The target is a DUF4878 domain-containing protein from Lutibacter. Its site combines helices bearing hydrophobic and charged side chains with nearby strands and the C-terminal tail.

Target sequence: MKKSAIYVAILTVFSFIGFYSCSGTSSNSPGKAVISLYEKMKSQDFEKVAKMYVTKDGEQLSEDEAKKIEGLIGMGSKEYEKKGGLDTITIDEEKINDDGTSAKVDFTVHYKNGDTDKEHASLIKVNGDWFIQVTNF

The starting design is a helical minibinder of 94 residues: SEEELRREAERLARLIRRKLRPQFEEAFAAFEESGDDSEEGVEDVMQKNWRLVIPQVKDIEDNNLKLLIKLLFLDEALRRIEEILRRIRARRAQ

Folding the sequences together gives this model.
């Protein structure tokens, strides 16, 4: 019995990338982090998009977790292409908690076909940078 | 909280599975009947599965919740595909 074919759809990108290697993609606000995330989606840099996610405790995702995120983002980006692609992100509201460690961002995704989606995300601050929190798999 | 987010994601995933059970079963049955255990065959059923899930979560505004639901369906699809591949290969060996 062979298992290799099962991982193809998840592991479409086998390029290893360093996670958290220096936080070179850092942002000084949660809203800017969301914008940065979507700019990386627009450029199809899904490896860097996956680096924008951390565990609930602010730890780097495992290699397998990061590959799952990368695969999901890649499949989801095909839906953006049906709308002509991502156009821009507008930040509607940004709320940082009292001690500056977590945030909620309301934002609007604009597609090139004129469609929009309203979304929000929860972020946590890790070593001065804002990341999208992922619940444990 | 994380615990609340996980409970909501699992609740929504169960509702989606019930709503679309025939469509999911049809997609995986067609994959098994094809006997195509190639990378292309696996990608095809993964794409079909994904196309069923996307419309169900598209209106969810919470990006963190949406992602968790997607991961739950990905894990389920991988388990089902593995089981189907085992059956295809067992039949071929006979």
């Amino acid at each position: 019995m062979k298992k290799s074919a099962i991982y193809v759809a998840i592991l479409t990108v086998f390029s290893f990338i360093g996670f958290y290697s220096c936080s070179g993609t850092s942002s000084n606000s949660p809203g800017k982090a969301v914008i940065s995330l979507y700019e990386k989606m627009k450029s199809q840099d899904f490896e860097k998009v996956a680096k924008m996610y951390v565990t609930k405790d602010g730890e780097q995702l495992s290699e397998d977790e990061a590959k799952k995120i990368e695969g999901l983002i890649g499949m989801g980006s095909k839906e953006y292409e049906k709308k002509g692609g991502l156009d821009t992100i507008t930040i509607d509201e940004e709320k940082i908690n009292d001690d500056g460690t977590s945030a909620k961002v309301d934002f609007t995704v604009h597609y090139k076909n004129g469609d929009t989606d309203k979304e929000h995300a929860s972020l946590i601050k890790v070593n001065g940078d804002w990341f999208i929190q992922v619940t444990n798999f | 909280s994380e615990e609340e987010l996980r409970r909501e994601a699992e609740r929504l995933a169960r509702l989606i599975r019930r709503k679309l059970r025939p469509q999911f079963e049809e997609a995986f049955a067609a994959f098994e009947e094809s006997g195509d255990d190639s990378e292309e065959g696996v990608e095809d059923v993964m794409q079909k599965n994904w196309r069923l899930v996307i419309p169900q979560v598209k209106d969810i505004e919470d990006n963190n919740l949406k992602l968790l639901i997607k991961l739950l369906f990905l894990d389920e699809a991988l388990r089902r595909i593995e089981e189907i591949l085992r059956r295809i290969r067992a039949r071929r060996a006979q």

All structures and outcomes here are computed rather than measured, so real binding may differ. Each design mutates the template, meaning the best binder so far.

## Design 1: E39V

Binder E39, in helix 2, rests against target V8. What happens with valine in its place?

Prediction: The design is predicted to bind worse, and it cannot be placed reliably on the target. Valine's β-branched side chain may suit the helix poorly.

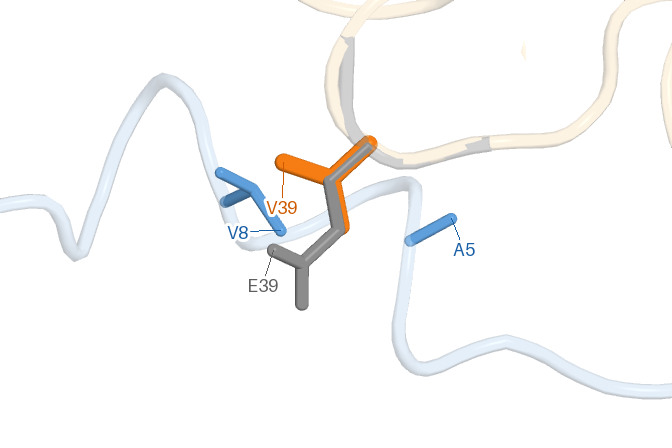
E39V near target A5 and V8, with the old side chain gray, the new one orange and target residues blue. These views use one predicted model apiece and draw its polar contacts as dashes; only those that persist from model to model count as bonds in the text.

## Design 2: E2S

In helix 1, binder E2 touches target T135, forms a salt bridge with K56 and hydrogen-bonds to the N136 backbone. How does serine compare?

Prediction: Binding is expected to be worse, with no dependable pose. Short, neutral serine cannot keep the salt bridge, which may explain the loss.

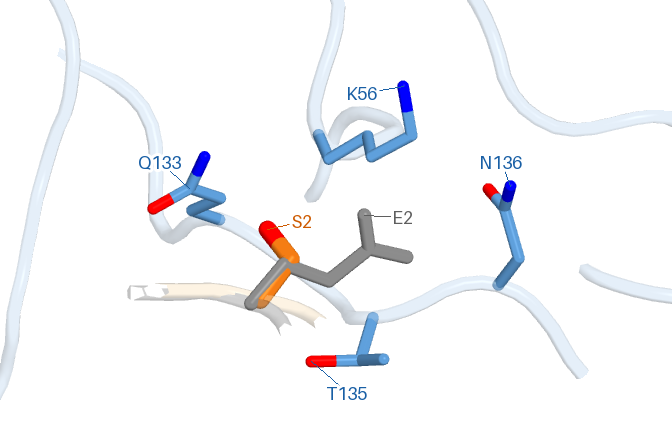
E2S beside target K56, T135 and N136.

## Design 3: E39L

What if binder E39, lying against target V8, becomes leucine?

Prediction: This design is predicted to bind far better and becomes the template. The binder shifts, setting L39 against target V13 and adding hydrogen bonds from E2 to target N136 and from Q47 to the target M75 backbone. Binder I54 and E61 lose contacts. The gain may owe as much to this repositioning as to the hydrophobic pairing.

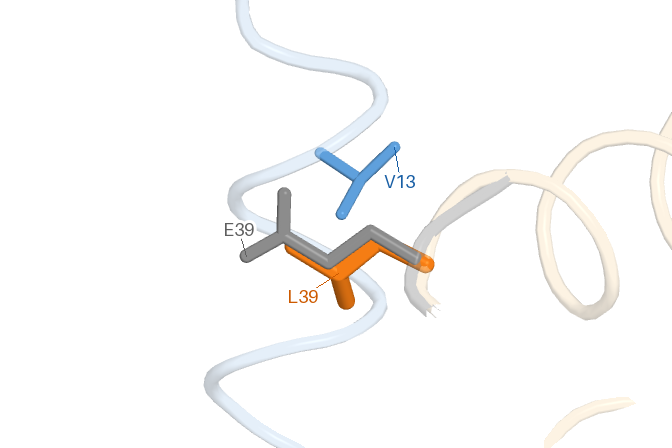
E39L beside target V13.

## Design 4: L39Y

Binder L39 now touches target V13. How does tyrosine fare there?

Prediction: It is predicted to bind far worse, and its placement is uncertain. Since valine also fares poorly, shape probably matters beyond hydrophobicity, and the ring may be too bulky.

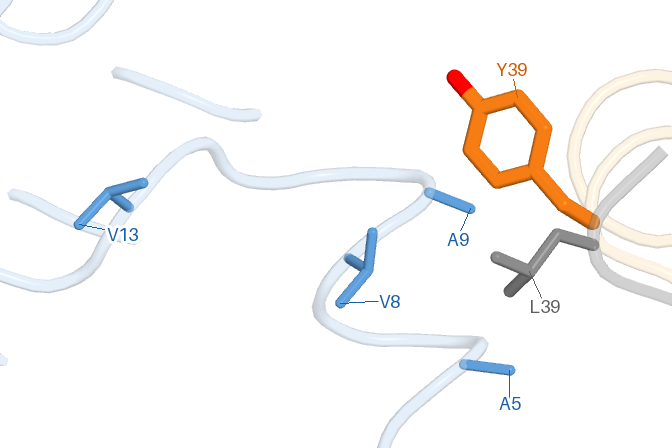
L39Y near target V8, A9 and V13.

## Design 5: E43D/M46V

In helix 2, binder E43 lies against target V13 and F14 and pairs with K78, while M46 touches target F14 and M75. What does shortening both do?

Prediction: Modelled binding is far worse, without a reliable pose. The shorter side chains may not reach their partners, though neither mutation can be blamed alone.

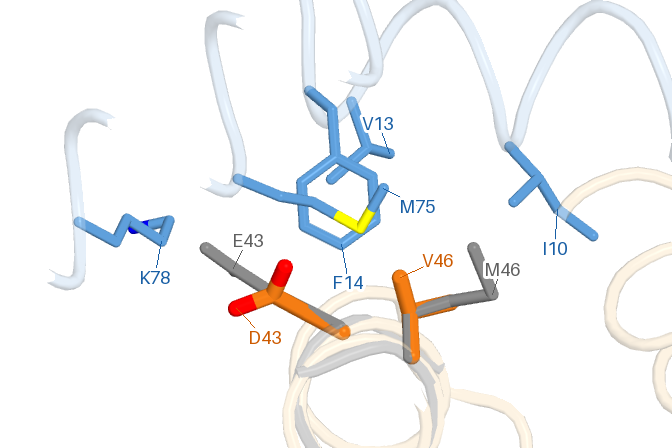
E43D/M46V among target V13, F14, M75 and K78.

## Design 6: R51D

Binder R51, in helix 2, forms a salt bridge with target E79 but sits near the positive K82. What follows from reversing its charge?

Prediction: The variant is predicted to bind far worse and has no clear pose. Repulsion from target E79 plausibly outweighs any attraction to K82.

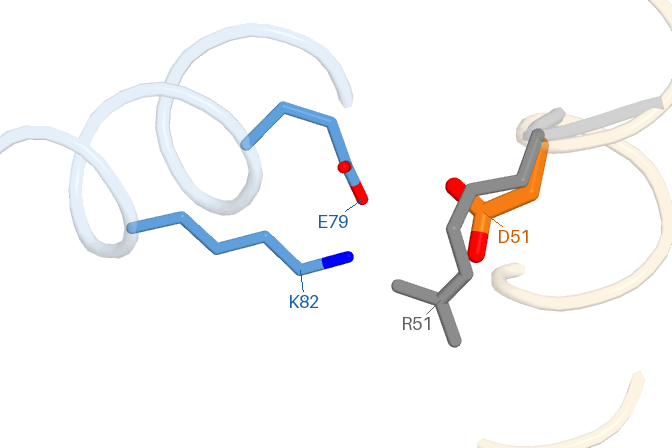
R51D beside target E79 and K82.

## Design 7: L74Y

In helix 3, binder L74 contacts target L11, K68 and L72. What does an aromatic ring do here?

Prediction: Expected binding is about the same, so the template keeps leucine. Y74 meets target G71, L72 and M75, apparently trading one patch for a comparable one.

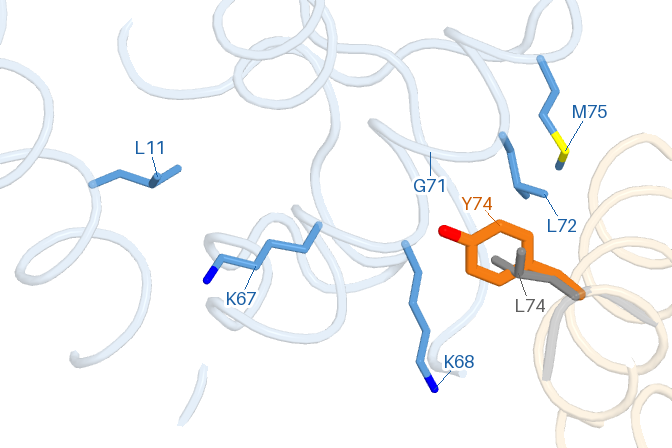
L74Y among target L11, K68, G71, L72 and M75.

## Design 8: E2S/R79F

Binder E2 touches and hydrogen-bonds to target N136, while R79 in helix 3 has no steady partner. How do serine and phenylalanine compare?

Prediction: The pair is predicted to bind far worse. S2 keeps a hydrogen bond but loses the packing, and F79 only grazes target Y7. E2S is unfavorable alone in design 2, so it probably contributes.

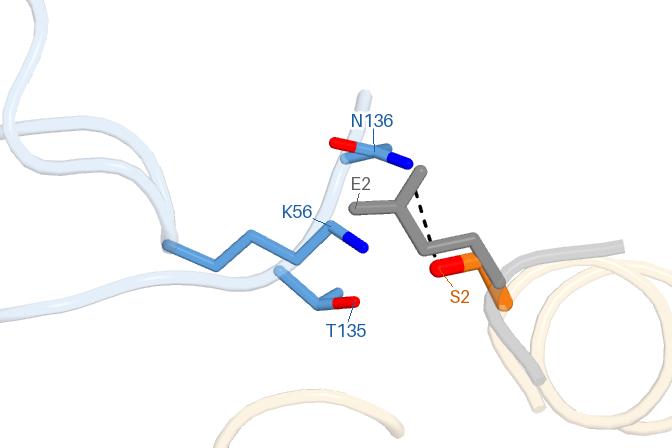
E2S near target K56, T135 and N136.

## Design 9: L67M/D75E

In helix 3, binder L67 nestles against target I69, V134 and F137. Binder D75 hydrogen-bonds to target Y7 and pairs with K68. What do two conservative mutations bring?

Prediction: Computed binding is far worse, and the pose is uncertain. Hydrophobicity and charge are preserved, which suggests that geometry matters at one or both positions.

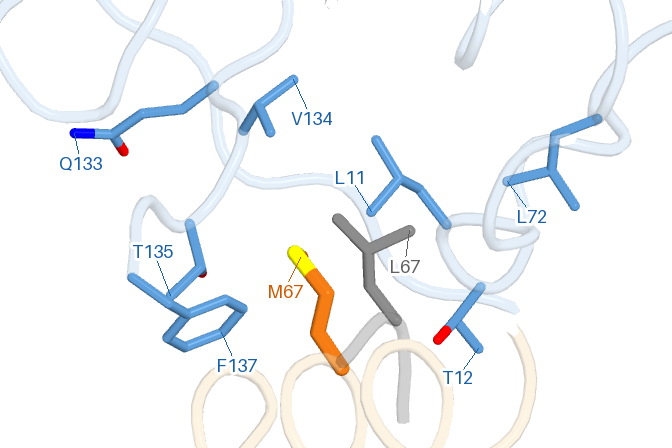
L67M near target L72, V134 and F137.

## Design 10: L39E/W50Y

Binder L39 touches target V13, and W50, also in helix 2, covers target L72 and M75. What if glutamate returns alongside a smaller ring?

Prediction: The design is predicted to bind better, and both mutations enter the template. E39 still touches target V13, while Y50 spans target L72, M75, G76 and E79. Tyrosine's broader contact may help, but it is not tested alone.

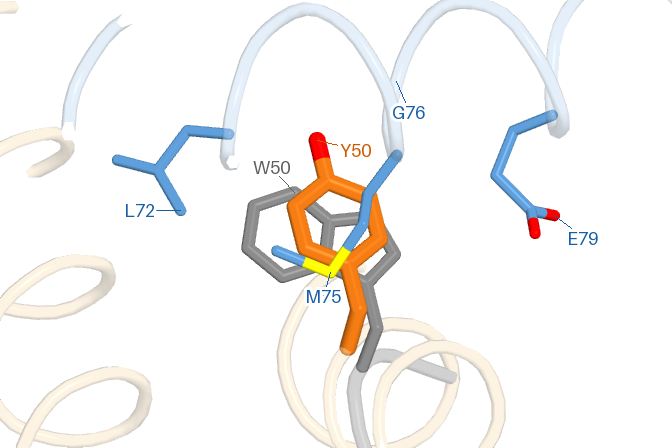
W50Y against target L72, M75, G76 and E79.

## Design 11: E43G/Q47K

Binder E43 contacts target V13, F14 and K78. One turn along, Q47 lies against target M75 and K78, hydrogen-bonding to the M75 backbone and to E79. What do glycine and lysine do?

Prediction: Binding is expected to be far worse, with no trustworthy pose. Glycine removes a salt bridge and may loosen the helix, while lysine may repel target K78.

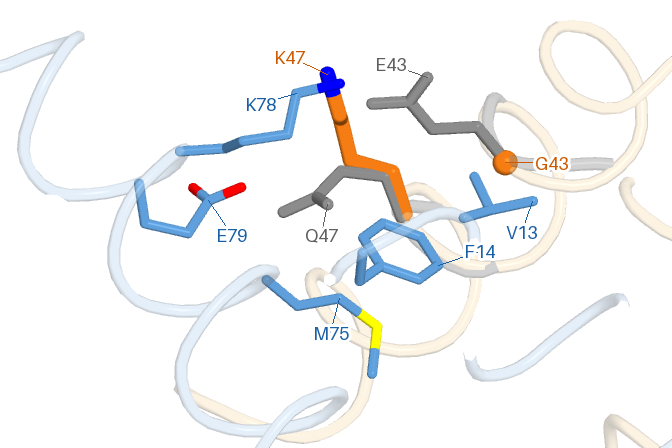
E43G/Q47K near target F14, M75, K78 and E79.

## Design 12: L67K/E82K

Binder L67 touches target I69 and V134. Farther along helix 3, E82 rests on target I6 and Y7 and hydrogen-bonds to S4. How do two lysines fare?

Prediction: This variant is predicted to bind far worse, and its position is unresolved. Burying a charge at binder position 67 is a likely cost, though reversing E82 may also matter.

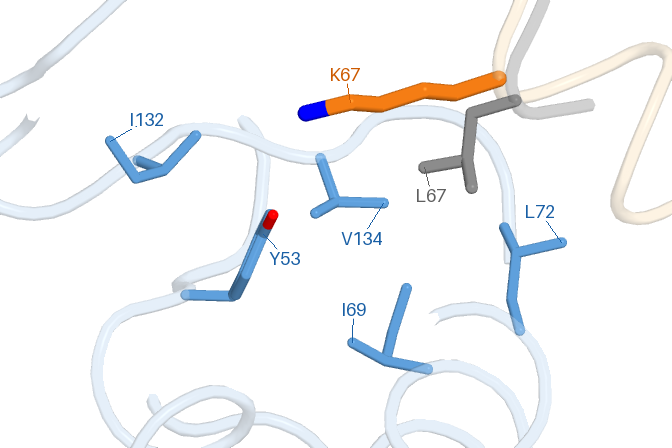
L67K near target Y53, I69 and V134.

## Design 13: L5Y

Binder L5, in helix 1, leans on target T135. Does tyrosine make a difference?

Prediction: Modelled binding is essentially unchanged, and the template stays. Y5 still touches target T135, suggesting room for either side chain. Elsewhere, binder L67 gains target Y53 and binder N64 loses target V134.

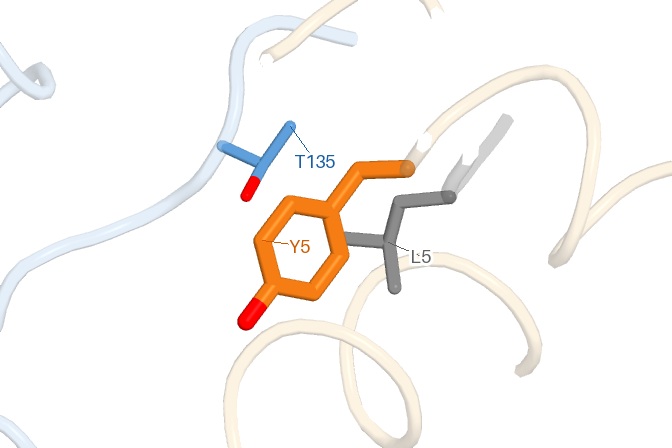
L5Y beside target T135.

## Design 14: R6N/K66R

Binder R6, in helix 1, brushes target N136, and K66, in helix 3, forms a salt bridge with target E119. What comes of changing both?

Prediction: The design is predicted to bind worse. N6 hydrogen-bonds to target N136 and R66 keeps the bridge. Binder N64 loses target V134, but that also happens in design 13, so the contacts leave this result unexplained.

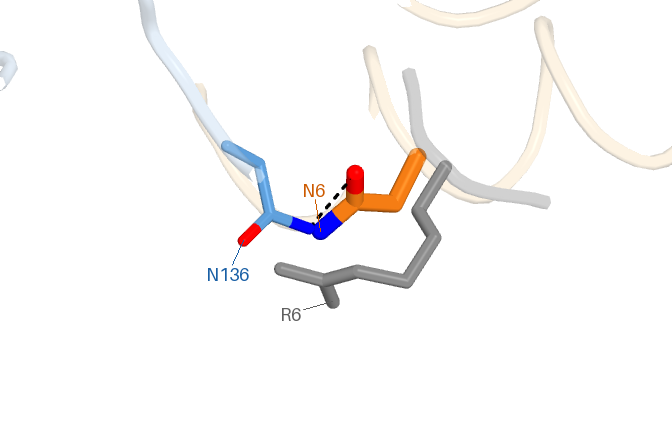
R6N beside target N136.

## Design 15: E2M/K70T

Binder E2 touches target K56 and N136, hydrogen-bonding to the latter's backbone. In helix 3, K70 lies on target L72. What if both lose their charge?

Prediction: Far worse binding is predicted. M2 contacts target K56, T135 and N136 without the hydrogen bond, and T70 still meets target L72. Lost polar interactions may be responsible, but the two effects cannot be separated.

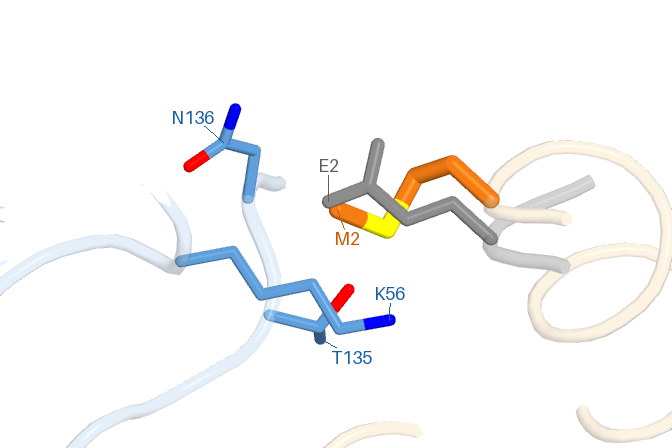
E2M beside target K56, T135 and N136.

## Design 16: L71V

Binder L71, in helix 3, sits against target K68, L72 and F137. How does the smaller valine compare?

Prediction: It is predicted to bind better, and V71 joins the template. Of those partners, only target F137 remains. Valine might ease crowding, although the contacts alone do not explain the gain.

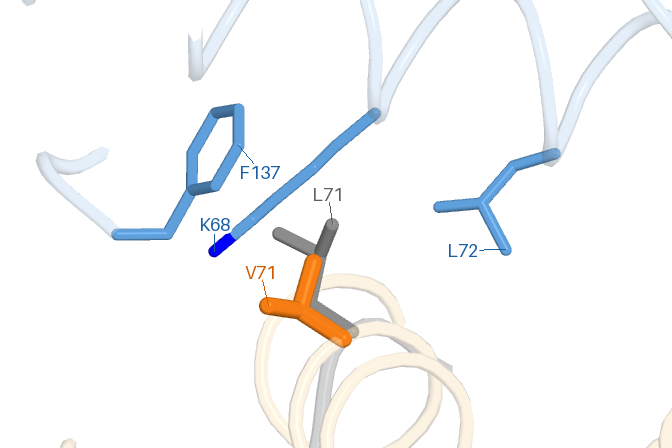
L71V among target K68, L72 and F137.

## Design 17: Y50F/L78Q

Binder Y50 spans target L72, M75, G76 and E79, while L78 in helix 3 touches target Y7, I10 and L11. What if the first loses its hydroxyl and the second turns polar?

Prediction: Computed binding is about the same, leaving the template as it is. F50 keeps the same partners, hinting that the hydroxyl is dispensable. Q78 makes no lasting contact, and binder E43 and M46 lose packing around target F14, with no evident net cost.

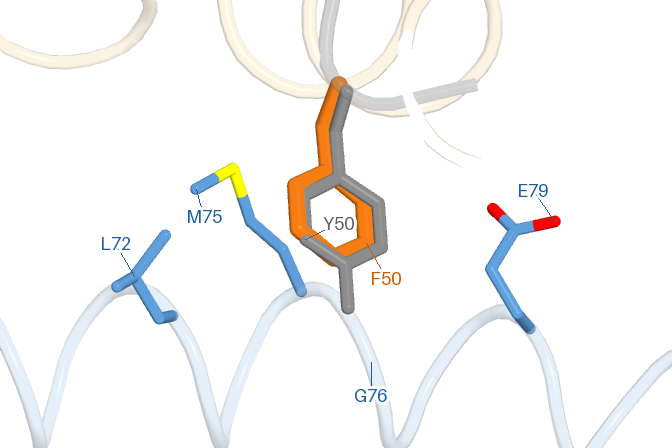
Y50F against target L72, M75, G76 and E79.

## Design 18: N64Y

Near the start of helix 3, binder N64 touches target V134 and T135 and hydrogen-bonds to the T135 backbone. What does tyrosine change?

Prediction: The design is predicted to bind about equally well and is not carried forward. Y64 keeps both neighbors and hydrogen-bonds to target Q133 instead, perhaps an even exchange. Binder R51 gains contact with target K82, while binder E43 and M46 again lose packing.

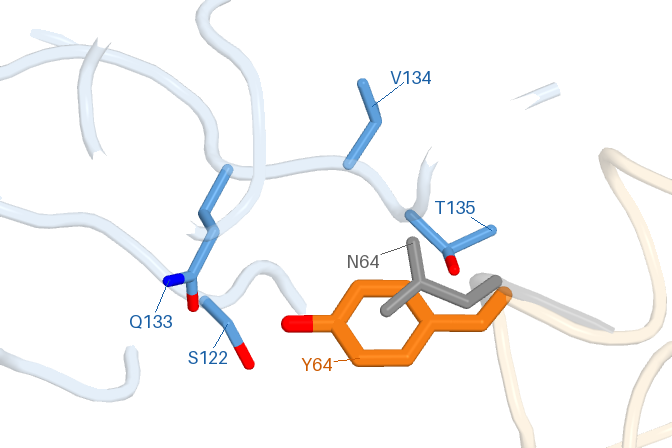
N64Y near target Q133, V134 and T135.

## What the predictions favor

The best design carries W50Y/L71V, with position 39 back at glutamate, and is predicted to bind far better than the start: SEEELRREAERLARLIRRKLRPQFEEAFAAFEESGDDSEEGVEDVMQKNYRLVIPQVKDIEDNNLKLLIKVLFLDEALRRIEEILRRIRARRAQ

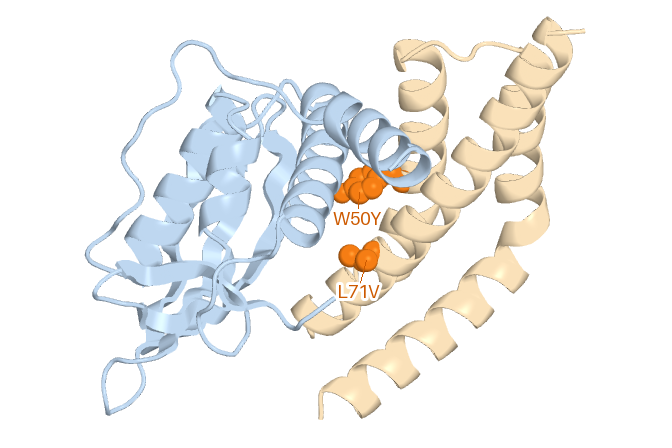
The final complex, with the target pale blue, the binder pale orange and side chains that differ from the start as orange spheres.

The predictions favor a hydrophobic center with polar partners around it. On the binder, that means tyrosine, or perhaps phenylalanine, at 50 over target L72 and M75, leucine at 67 against target I69 and V134, and a compact valine at 71 beside target F137. Around these, they favor glutamate at 2 for the target's tail and arginine at 51 for target E79. Binder E43, M46, Q47 and D75 also seem worth keeping, though, like L67, they are tested only in paired mutations.

Binder positions 5, 64 and 74 tolerate tyrosine, while 39 accepts leucine or glutamate but disfavors valine and tyrosine. The predictions argue against shortening both 43 and 46, placing like charges opposite target K78 or E79, and putting a charge into the hydrophobic patch around target I69.